Interface review of a minibinder against the amidase AmpD

The target was the 1,6-anhydro-N-acetylmuramyl-L-alanine amidase AmpD from Armatimonadota, with this sequence: MRTAVPLVACMAVMAHAQDTPPPAYEYVPGSFVLFESPNFGDRPEGTVIDTIVLHHTASSGLDGVIKWFQMPESQVSAHFTVGKDGTIVQHVSTYKRAWHAGKSIDQYGRENLNDFSVGIELVNKGDGSEPWTKEQVEATQHLVAAMMRRFPIRQIVSHEKIAVPAGRKNDPLGFPWESMRRFGVSLWY

The starting binder was an 84-residue minibinder: MTMEEAAEAIVKRFSKDFKEVIAIPDEEDGILEINLLVSQGEGKRRVMIVIFLPKDDIEEMDEEEVFEEVEKHIKKHEKHVKKH

The two are predicted to dock like this:
């Protein structure tokens, strides 16, 4: 929390200070779109955001995911979605608890990963029939780098690996995890 | 242009195209953040295009080049924001 986040968040949050949740604007070279979701809560007080969870959407379209996360009745969300063309959408402030991990436990025995993680949904049918595009993987790398500049990220994990019971999830199926090795943090997938 | 000059020009140029335009120079990080409010839907939830332009790039641009760079980002996202 003591990185550049207070200064950057102060400038970006000042533009959004009147609304809750304020989006946490990350310094990602380029651009993204905010499509706010109502599906979020507060993180526990004193939480250290130290984990990134990667998901696949199990759908081929970004617009359907946006609509799904905008529906209060869906009761799900992620912080970000990355489309096949590399488009980044933010749905939930990274300082807020998105509803993406479900029943979960990490490699250190910590439960309830929604409490201390950033959830990134990657658009893919999730059945092995769609390639992971270069644009999508590169955009994901940029987003992860931005998260690491703001938060003391110690691990990047798959939804599959953290899901309880084992086997409940398979995402992100076929994702090129080698693309995440550059960040020098634990990969658990 | 300086980031402050670009911020003022961007707000002036794009304010008629969006519900709100905010441009925030961050000299410490060398980034101009541009927030283009497209709509506020049911429940006041926002749809925004957020653009980050590096200071070093802006300082090599004239006003027209800055506008073209912003327009490039707007076009990149036009399909998604128009649908929503």
């Amino acid at each position: 929390m003591r990185t550049a986040v207070p200064l950057v968040a102060c400038m970006a949050v000042m533009a959004h200070a009147q609304d809750t949740p304020p989006p946490a604007y990350e310094y990602v070279p380029g651009s993204f779109v905010l499509f706010e979701s109502p599906n979020f809560g507060d993180r526990p007080e004193g939480t250290v955001i130290d984990t990134i969870v990667l998901h696949h959407t199990a759908s081929s379209g970004l617009d359907g995911v946006i609509k799904w996360f905008q529906m209060p009745e869906s009761q799900v969300s992620a912080h970000f979605t990355v489309g096949k063309d590399g488009t980044i959408v933010q749905h939930v402030s990274t300082y807020k608890r998105a509803w993406h991990a479900g029943k979960s436990i990490d490699q250190y025995g910590r439960e309830n990963l929604n409490d201390f993680s950033v959830g990134i949904e990657l658009v893919n049918k999730g059945d092995g029939s769609e390639p992971w595009t270069k644009e999508q993987v590169e955009a994901t790398q940029h987003l992860v780098a931005a998260m690491m500049r703001r938060f003391p990220i110690r691990q990047i994990v798959s939804h599959e690996k953290i899901a309880v019971p084992a086997g409940r999830k398979n995402d992100p199926l076929g994702f090129p995890w080698e693309s995440m090795r550059r960040f020098g943090v634990s990969l658990w997938y | 242009m300086t980031m402050e000059e670009a911020a003022e020009a961007i707000v002036k140029r794009f304010s008629k195209d969006f519900k709100e335009v905010i441009a925030i120079p961050d000299e410490e990080d060398g980034i101009l953040e541009i927030n283009l409010l497209v709509s506020q839907g049911e429940g006041k939830r926002r749809v925004m295009i957020v653009i980050f332009l590096p200071k070093d790039d802006i300082e090599e641009m004239d006003e027209e080049e800055v506008f073209e760079e912003v327009e490039k980002h707007i076009k990149k996202h036009e399909k998604h924001v128009k649908k929503h």

The site centered on a target strand, Ser31 to Phe35. The binder's third strand and the loop before it ran alongside, making backbone hydrogen bonds to target Gly30, Phe32, Leu34 and Glu36. The binder's third helix covered the same strand and reached a target helix at Leu62, Asp63, Ile66 and Lys67. All structures and outcomes here were computed predictions, assessed at the interface, and none was measured.

The first design was I31R/H77I. Binder Ile31 had no steady contact, while His77, in the third helix, hydrogen-bonded to target Ser31 and lay against Ser31, Phe32 and Val33. Once both replacements were in, predicted affinity was far lower than for the starting binder, which remained the current lead. Ile77 kept the packing but could not form the hydrogen bond, a plausible cost. Arg31 grazed target Tyr27, and binder Ile51 lost contact with target Ser31.

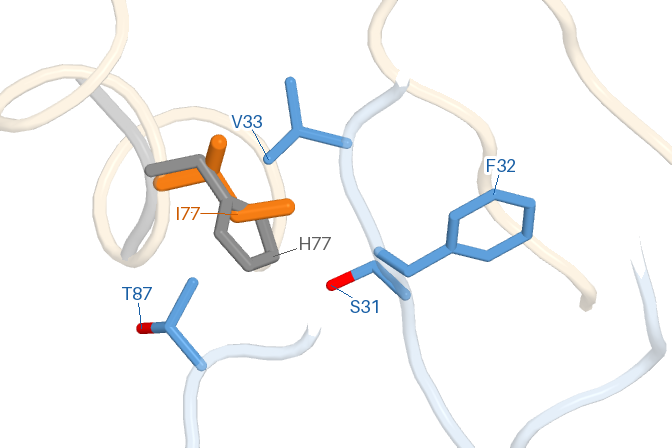
H77I is shown with the old side chain gray, the new one orange, and target Ser31, Phe32 and Val33 blue. Dashes in these pictures mark polar contacts in a single prediction; a bond that most other predictions lack is treated as absent in the text.

M48W/H73L changed binder Met48, which paired with target Leu34 and rested against it, and His73, which touched target Gly30 and hydrogen-bonded to Ser31. This variant was predicted to engage the target far less strongly than the current lead. No reliable pose emerged, so crowding by tryptophan and loss of the histidine's bond were only possible explanations.

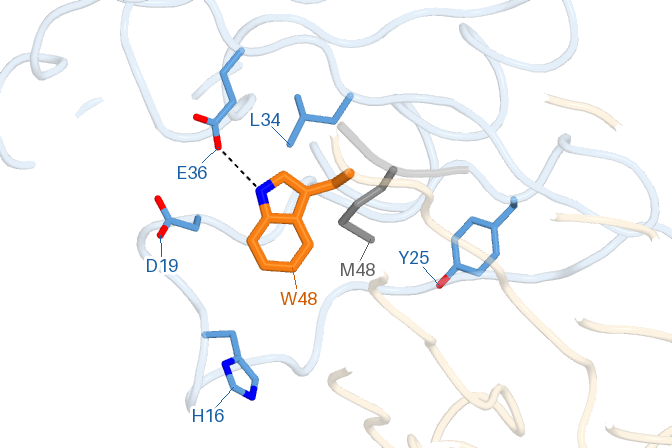
M48W is shown with target Tyr25, Leu34 and Glu36.

E28Y/H77V replaced binder Glu28, a loop residue without steady contact, and His77, the partner of target Ser31. In modelled binding, the variant was severely impaired. The pose shifted, Tyr28 found no partner, and Val77 reached only target Val33. A short, nonpolar side chain probably could not supply histidine's reach or polarity.

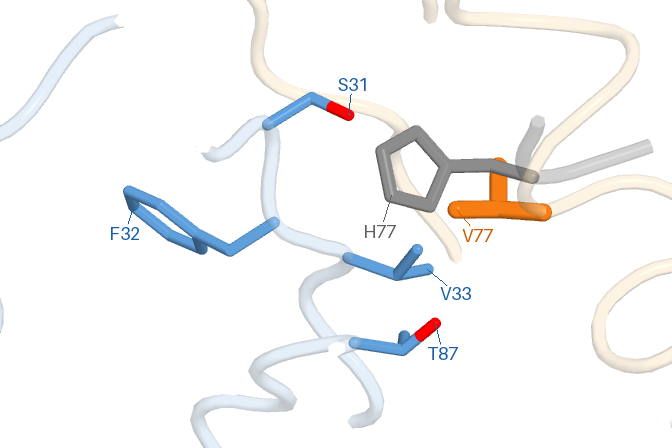
H77V is shown with target Ser31, Phe32 and Val33.

I31K/Q40H altered a second-strand position and a loop position, neither in steady contact with the target. With these made, binding was expected to be comparable, and the current lead stayed. Lys31 only brushed target Glu26 and His40 made no lasting contact, consistent with an interface left largely alone.

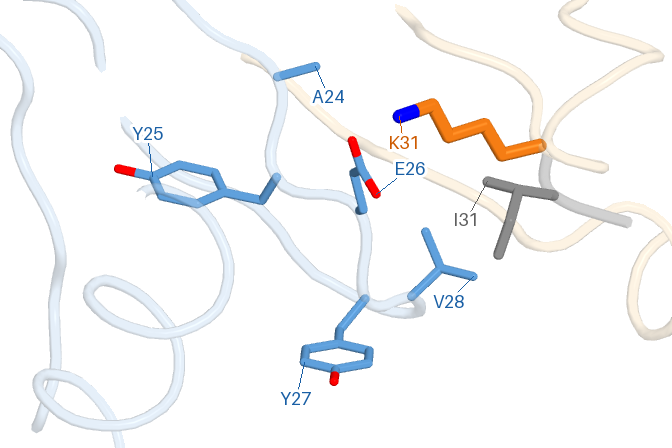
I31K is shown with target Tyr25, Glu26 and Tyr27.

V47L/I51R changed the binder's third strand, where Val47 sat against target Phe35 and Ile51 against target Ser31. Introducing them gave much looser predicted binding. The complex could not be modelled with confidence. A long, charged arginine may have disturbed the strand pairing, but its effect was not separated from the leucine's.

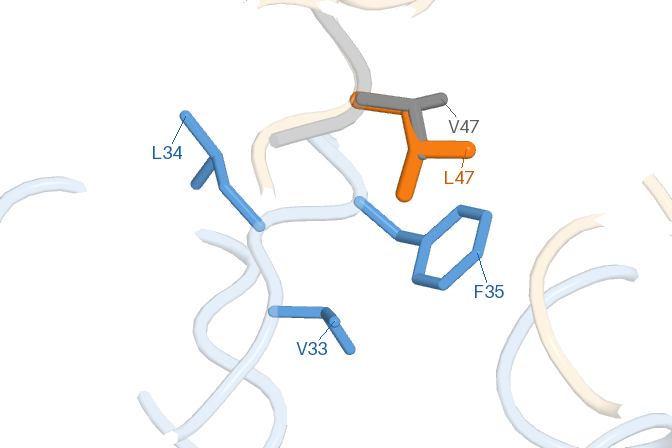
V47L is shown with target Val33, Leu34 and Phe35.

E33P/R46A/I51R repeated that arginine and changed binder Glu33, which had no steady contact, and Arg46, which held target Glu36 through backbone hydrogen bonds and a salt bridge. Once all three were in, computed affinity was far lower. Again there was no dependable pose. Proline tends to break strands, alanine cannot form a salt bridge, and Arg51 remained suspect, so any of them could have contributed.

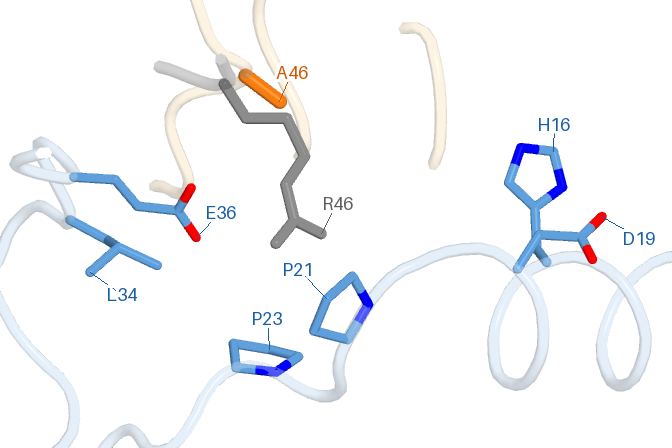
R46A is shown with target Asp19, Leu34 and Glu36.

R46N/K76T replaced the loop arginine facing target Glu36, along with binder Lys76, which only skimmed target Ser31. The variant engaged the target less strongly than the current lead in the prediction. Asn46 kept the backbone bonds but lost the salt bridge, suggesting that the charge mattered. However, Thr76 also had no steady contact, the pose moved, and binder His80 left target Leu62.

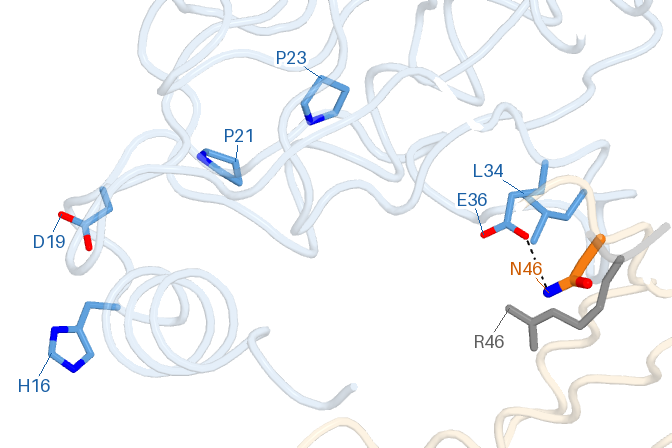
R46N is shown with target Asp19, Leu34 and Glu36.

D29E/E33Q changed binder Asp29 in a loop and Glu33 in the second strand, neither of which steadily touched the target. Predicted binding was improved, and this design became the current lead. The pose shifted, but neither new residue gained a steady partner, so the contacts did not explain the gain.

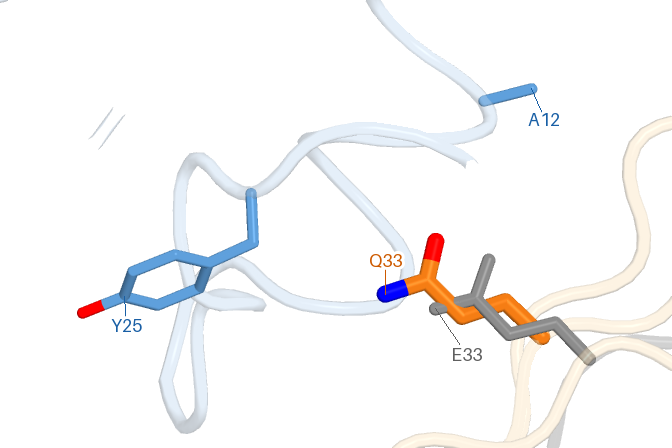
E33Q is shown with target Ala12 and Tyr25.

I22V/I24R altered the binder's first strand, where Ile22 had no steady contact and Ile24 lightly touched target Val13 and His16. With this pair, binding was expected to be about the same, and it was not carried forward. Val22 gained nothing and Arg24 only grazed target Met14 and Pro22, suggesting that this edge contributed little.

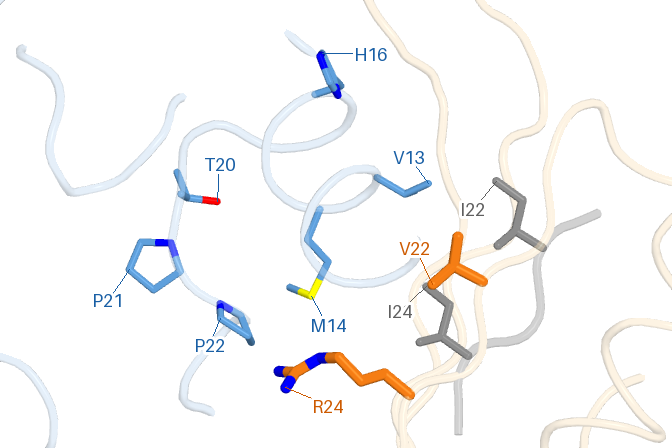
I22V/I24R is shown with target Val13, Met14, His16 and Pro22.

R45G/H80R replaced binder Arg45, which leaned on target Glu36, and His80, a third-helix residue resting on target Leu62. Introducing them gave tighter predicted binding, and this became the current lead. In a shifted pose, Gly45 hardly met Glu36, while Arg80 lay against target Phe35, Leu62 and Ile66 and formed a salt bridge with Asp63. Arginine's hydrocarbon stem and charged tip seemed suited to a hydrophobic patch beside an acid, though the glycine may also have helped.

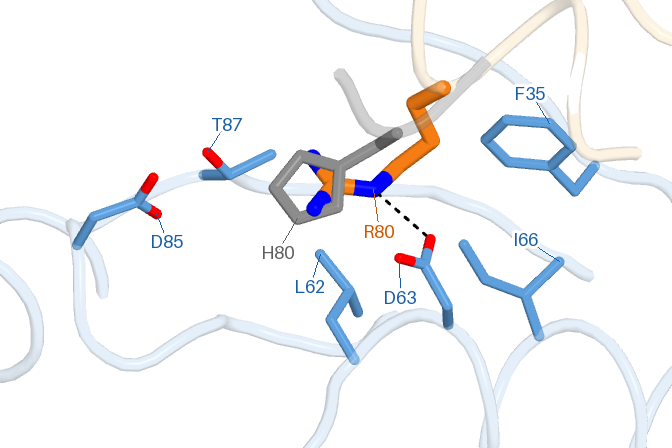
H80R is shown with target Phe35, Leu62, Asp63 and Ile66.

R46I/M48Y/H73A changed three contact residues. Binder Arg46 now engaged target Asp19 and Glu36, Met48 touched target Pro21 and Leu34, and His73 hydrogen-bonded to target Ser31. Once these were in, modelled affinity was lower. The pose moved, and although backbone pairing survived, Ile46 lost the salt bridge and the Asp19 contact, Tyr48 lost Pro21, and Ala73 scarcely reached Ser31. The missing side-chain contacts probably shared the blame.

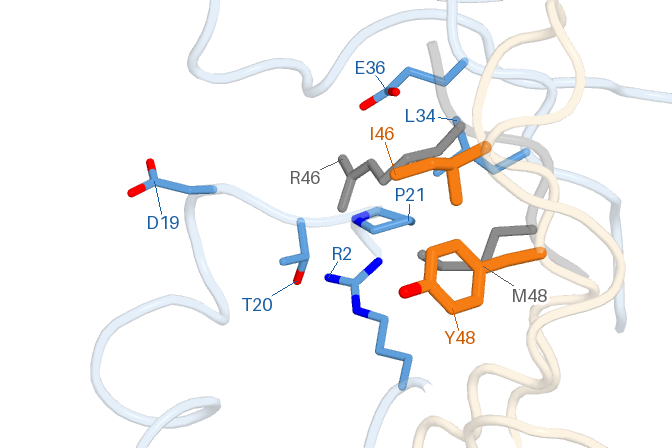
R46I/M48Y is shown with target Asp19, Pro21, Leu34 and Glu36.

I31V/V50I/F52N replaced binder Ile31, by now against target Tyr27, and Val50 and Phe52, which both touched target Phe32 and took part in the backbone pairing. The variant was predicted to engage the target more strongly than the current lead, and took its place. Asn52 kept the pairing with target Gly30, touched Tyr27 and hydrogen-bonded to the backbone of Glu26 and Val28. Ile50 added target Tyr25, and Val31 stayed on Tyr27. As the pose shifted, binder Asp26 and Glu29 also met Tyr27, and binder Gln33 bonded to the backbone of Tyr25. A small amide likely suited this loop's exposed backbone better than a phenyl ring, though no replacement was tested alone.

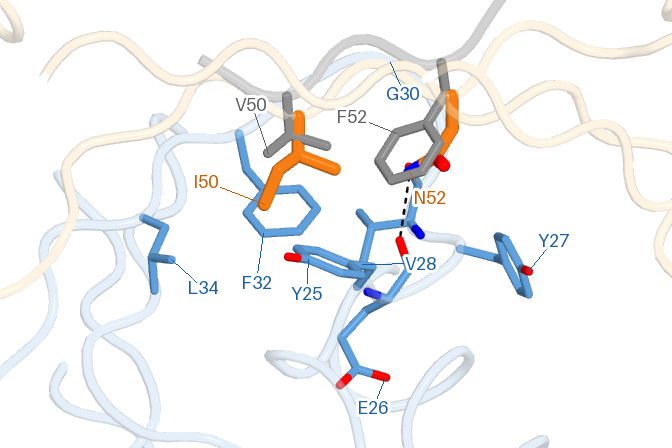
V50I/F52N is shown with target Tyr25, Glu26, Tyr27, Val28 and Phe32.

N52R/K83R changed that loop-binding asparagine and binder Lys83, which formed a salt bridge with target Asp63. Computed binding was impaired. Arg52 kept the Gly30 pairing but traded its other contacts for target Pro23, and Arg83 had no steady partner. In the altered pose, binder Val81 gained target Phe35, but binder Asp26, Glu29 and Val31 all left target Tyr27. Arginine may have been too long for either position.

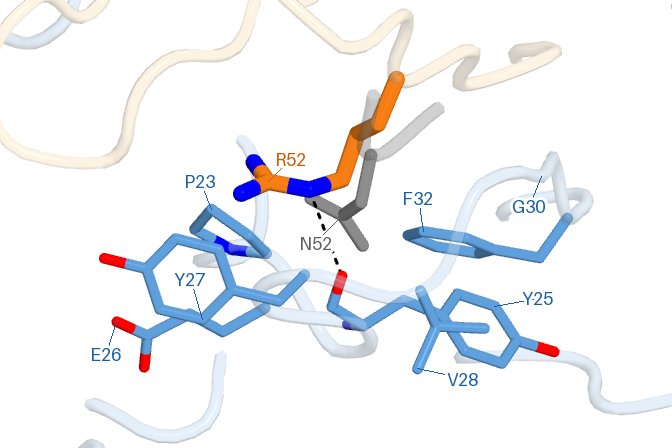
N52R is shown with target Pro23, Glu26, Tyr27, Val28 and Gly30.

E29R/I50A/R80L replaced binder Glu29, which touched target Tyr27 and formed a salt bridge with Arg149, Ile50, which lay on target Tyr25 and Phe32, and Arg80, which bridged to target Asp63. With these made, binding was expected to be poorer. Arg29 sat near the like charge of target Arg150, Ala50 lost Tyr25, and Leu80 kept the hydrophobic contacts without the salt bridge. The pose changed, and hydrogen bonds to target Glu26 and Tyr27 disappeared. Worse charge matching and thinner packing were both plausible causes.

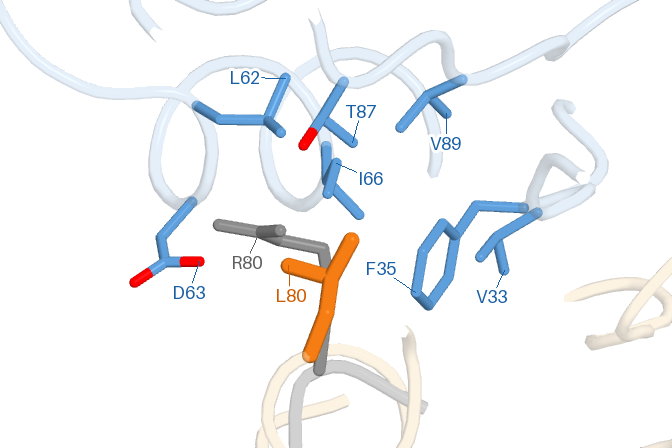
R80L is shown with target Phe35, Leu62, Asp63 and Ile66.

N35E/H77S changed binder Asn35, which touched target Tyr25, and His77, still bonded to target Ser31 and covering Phe32 and Val33. Introducing them gave much looser predicted binding. The pose shifted, with Glu35 still on Tyr25 but Ser77 only brushing Ser31 and Val33. Polarity without histidine's size was apparently insufficient, although the added negative charge could also have hurt.

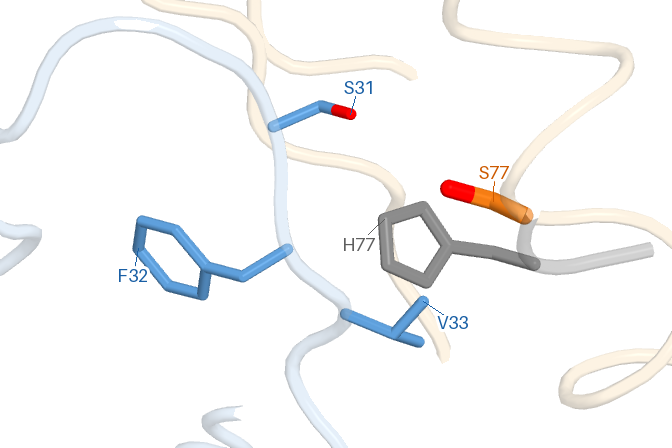
H77S is shown with target Ser31, Phe32 and Val33.

The best design overall carried D29E/I31V/E33Q/R45G/V50I/F52N/H80R. It was predicted to bind far better than the start, with a confidently modelled interface. Its sequence was: MTMEEAAEAIVKRFSKDFKEVIAIPDEEEGVLQINLLVSQGEGKGRVMIIINLPKDDIEEMDEEEVFEEVEKHIKKHEKRVKKH

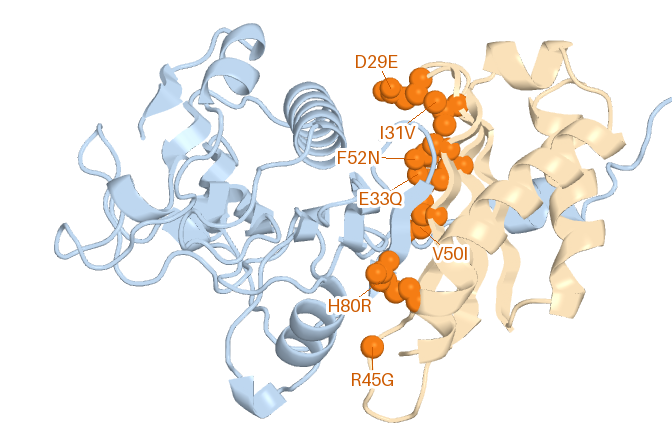
The final complex is shown with the target pale blue, the binder pale orange, and side chains that differ from the start as orange spheres.

The predictions favored a binder strand paired along target Gly30 to Glu36, with nonpolar side chains at binder positions 47, 48, 50 and 51 and Arg46 facing target Glu36. They favored keeping binder His73 and His77 over target Ser31. Every design that replaced His77 fared far worse, though each carried a second change. At the target helix, they preferred binder Arg80 and Lys83, which together covered hydrophobic surface and complemented target Asp63. At the target loop from Tyr25 to Val28, they favored binder amides at 33 and 52 for backbone hydrogen bonds, with Asp26, Glu29 and Val31 around target Tyr27 and Glu29 also facing target Arg149.

The choices to avoid, all inferred from combined replacements, were arginine at binder positions 29, 51, 52 or 83, large aromatics at 48, alanine at 50, proline in the second strand, loss of either Ser31-facing histidine, and loss of positive charge at 46 or 80.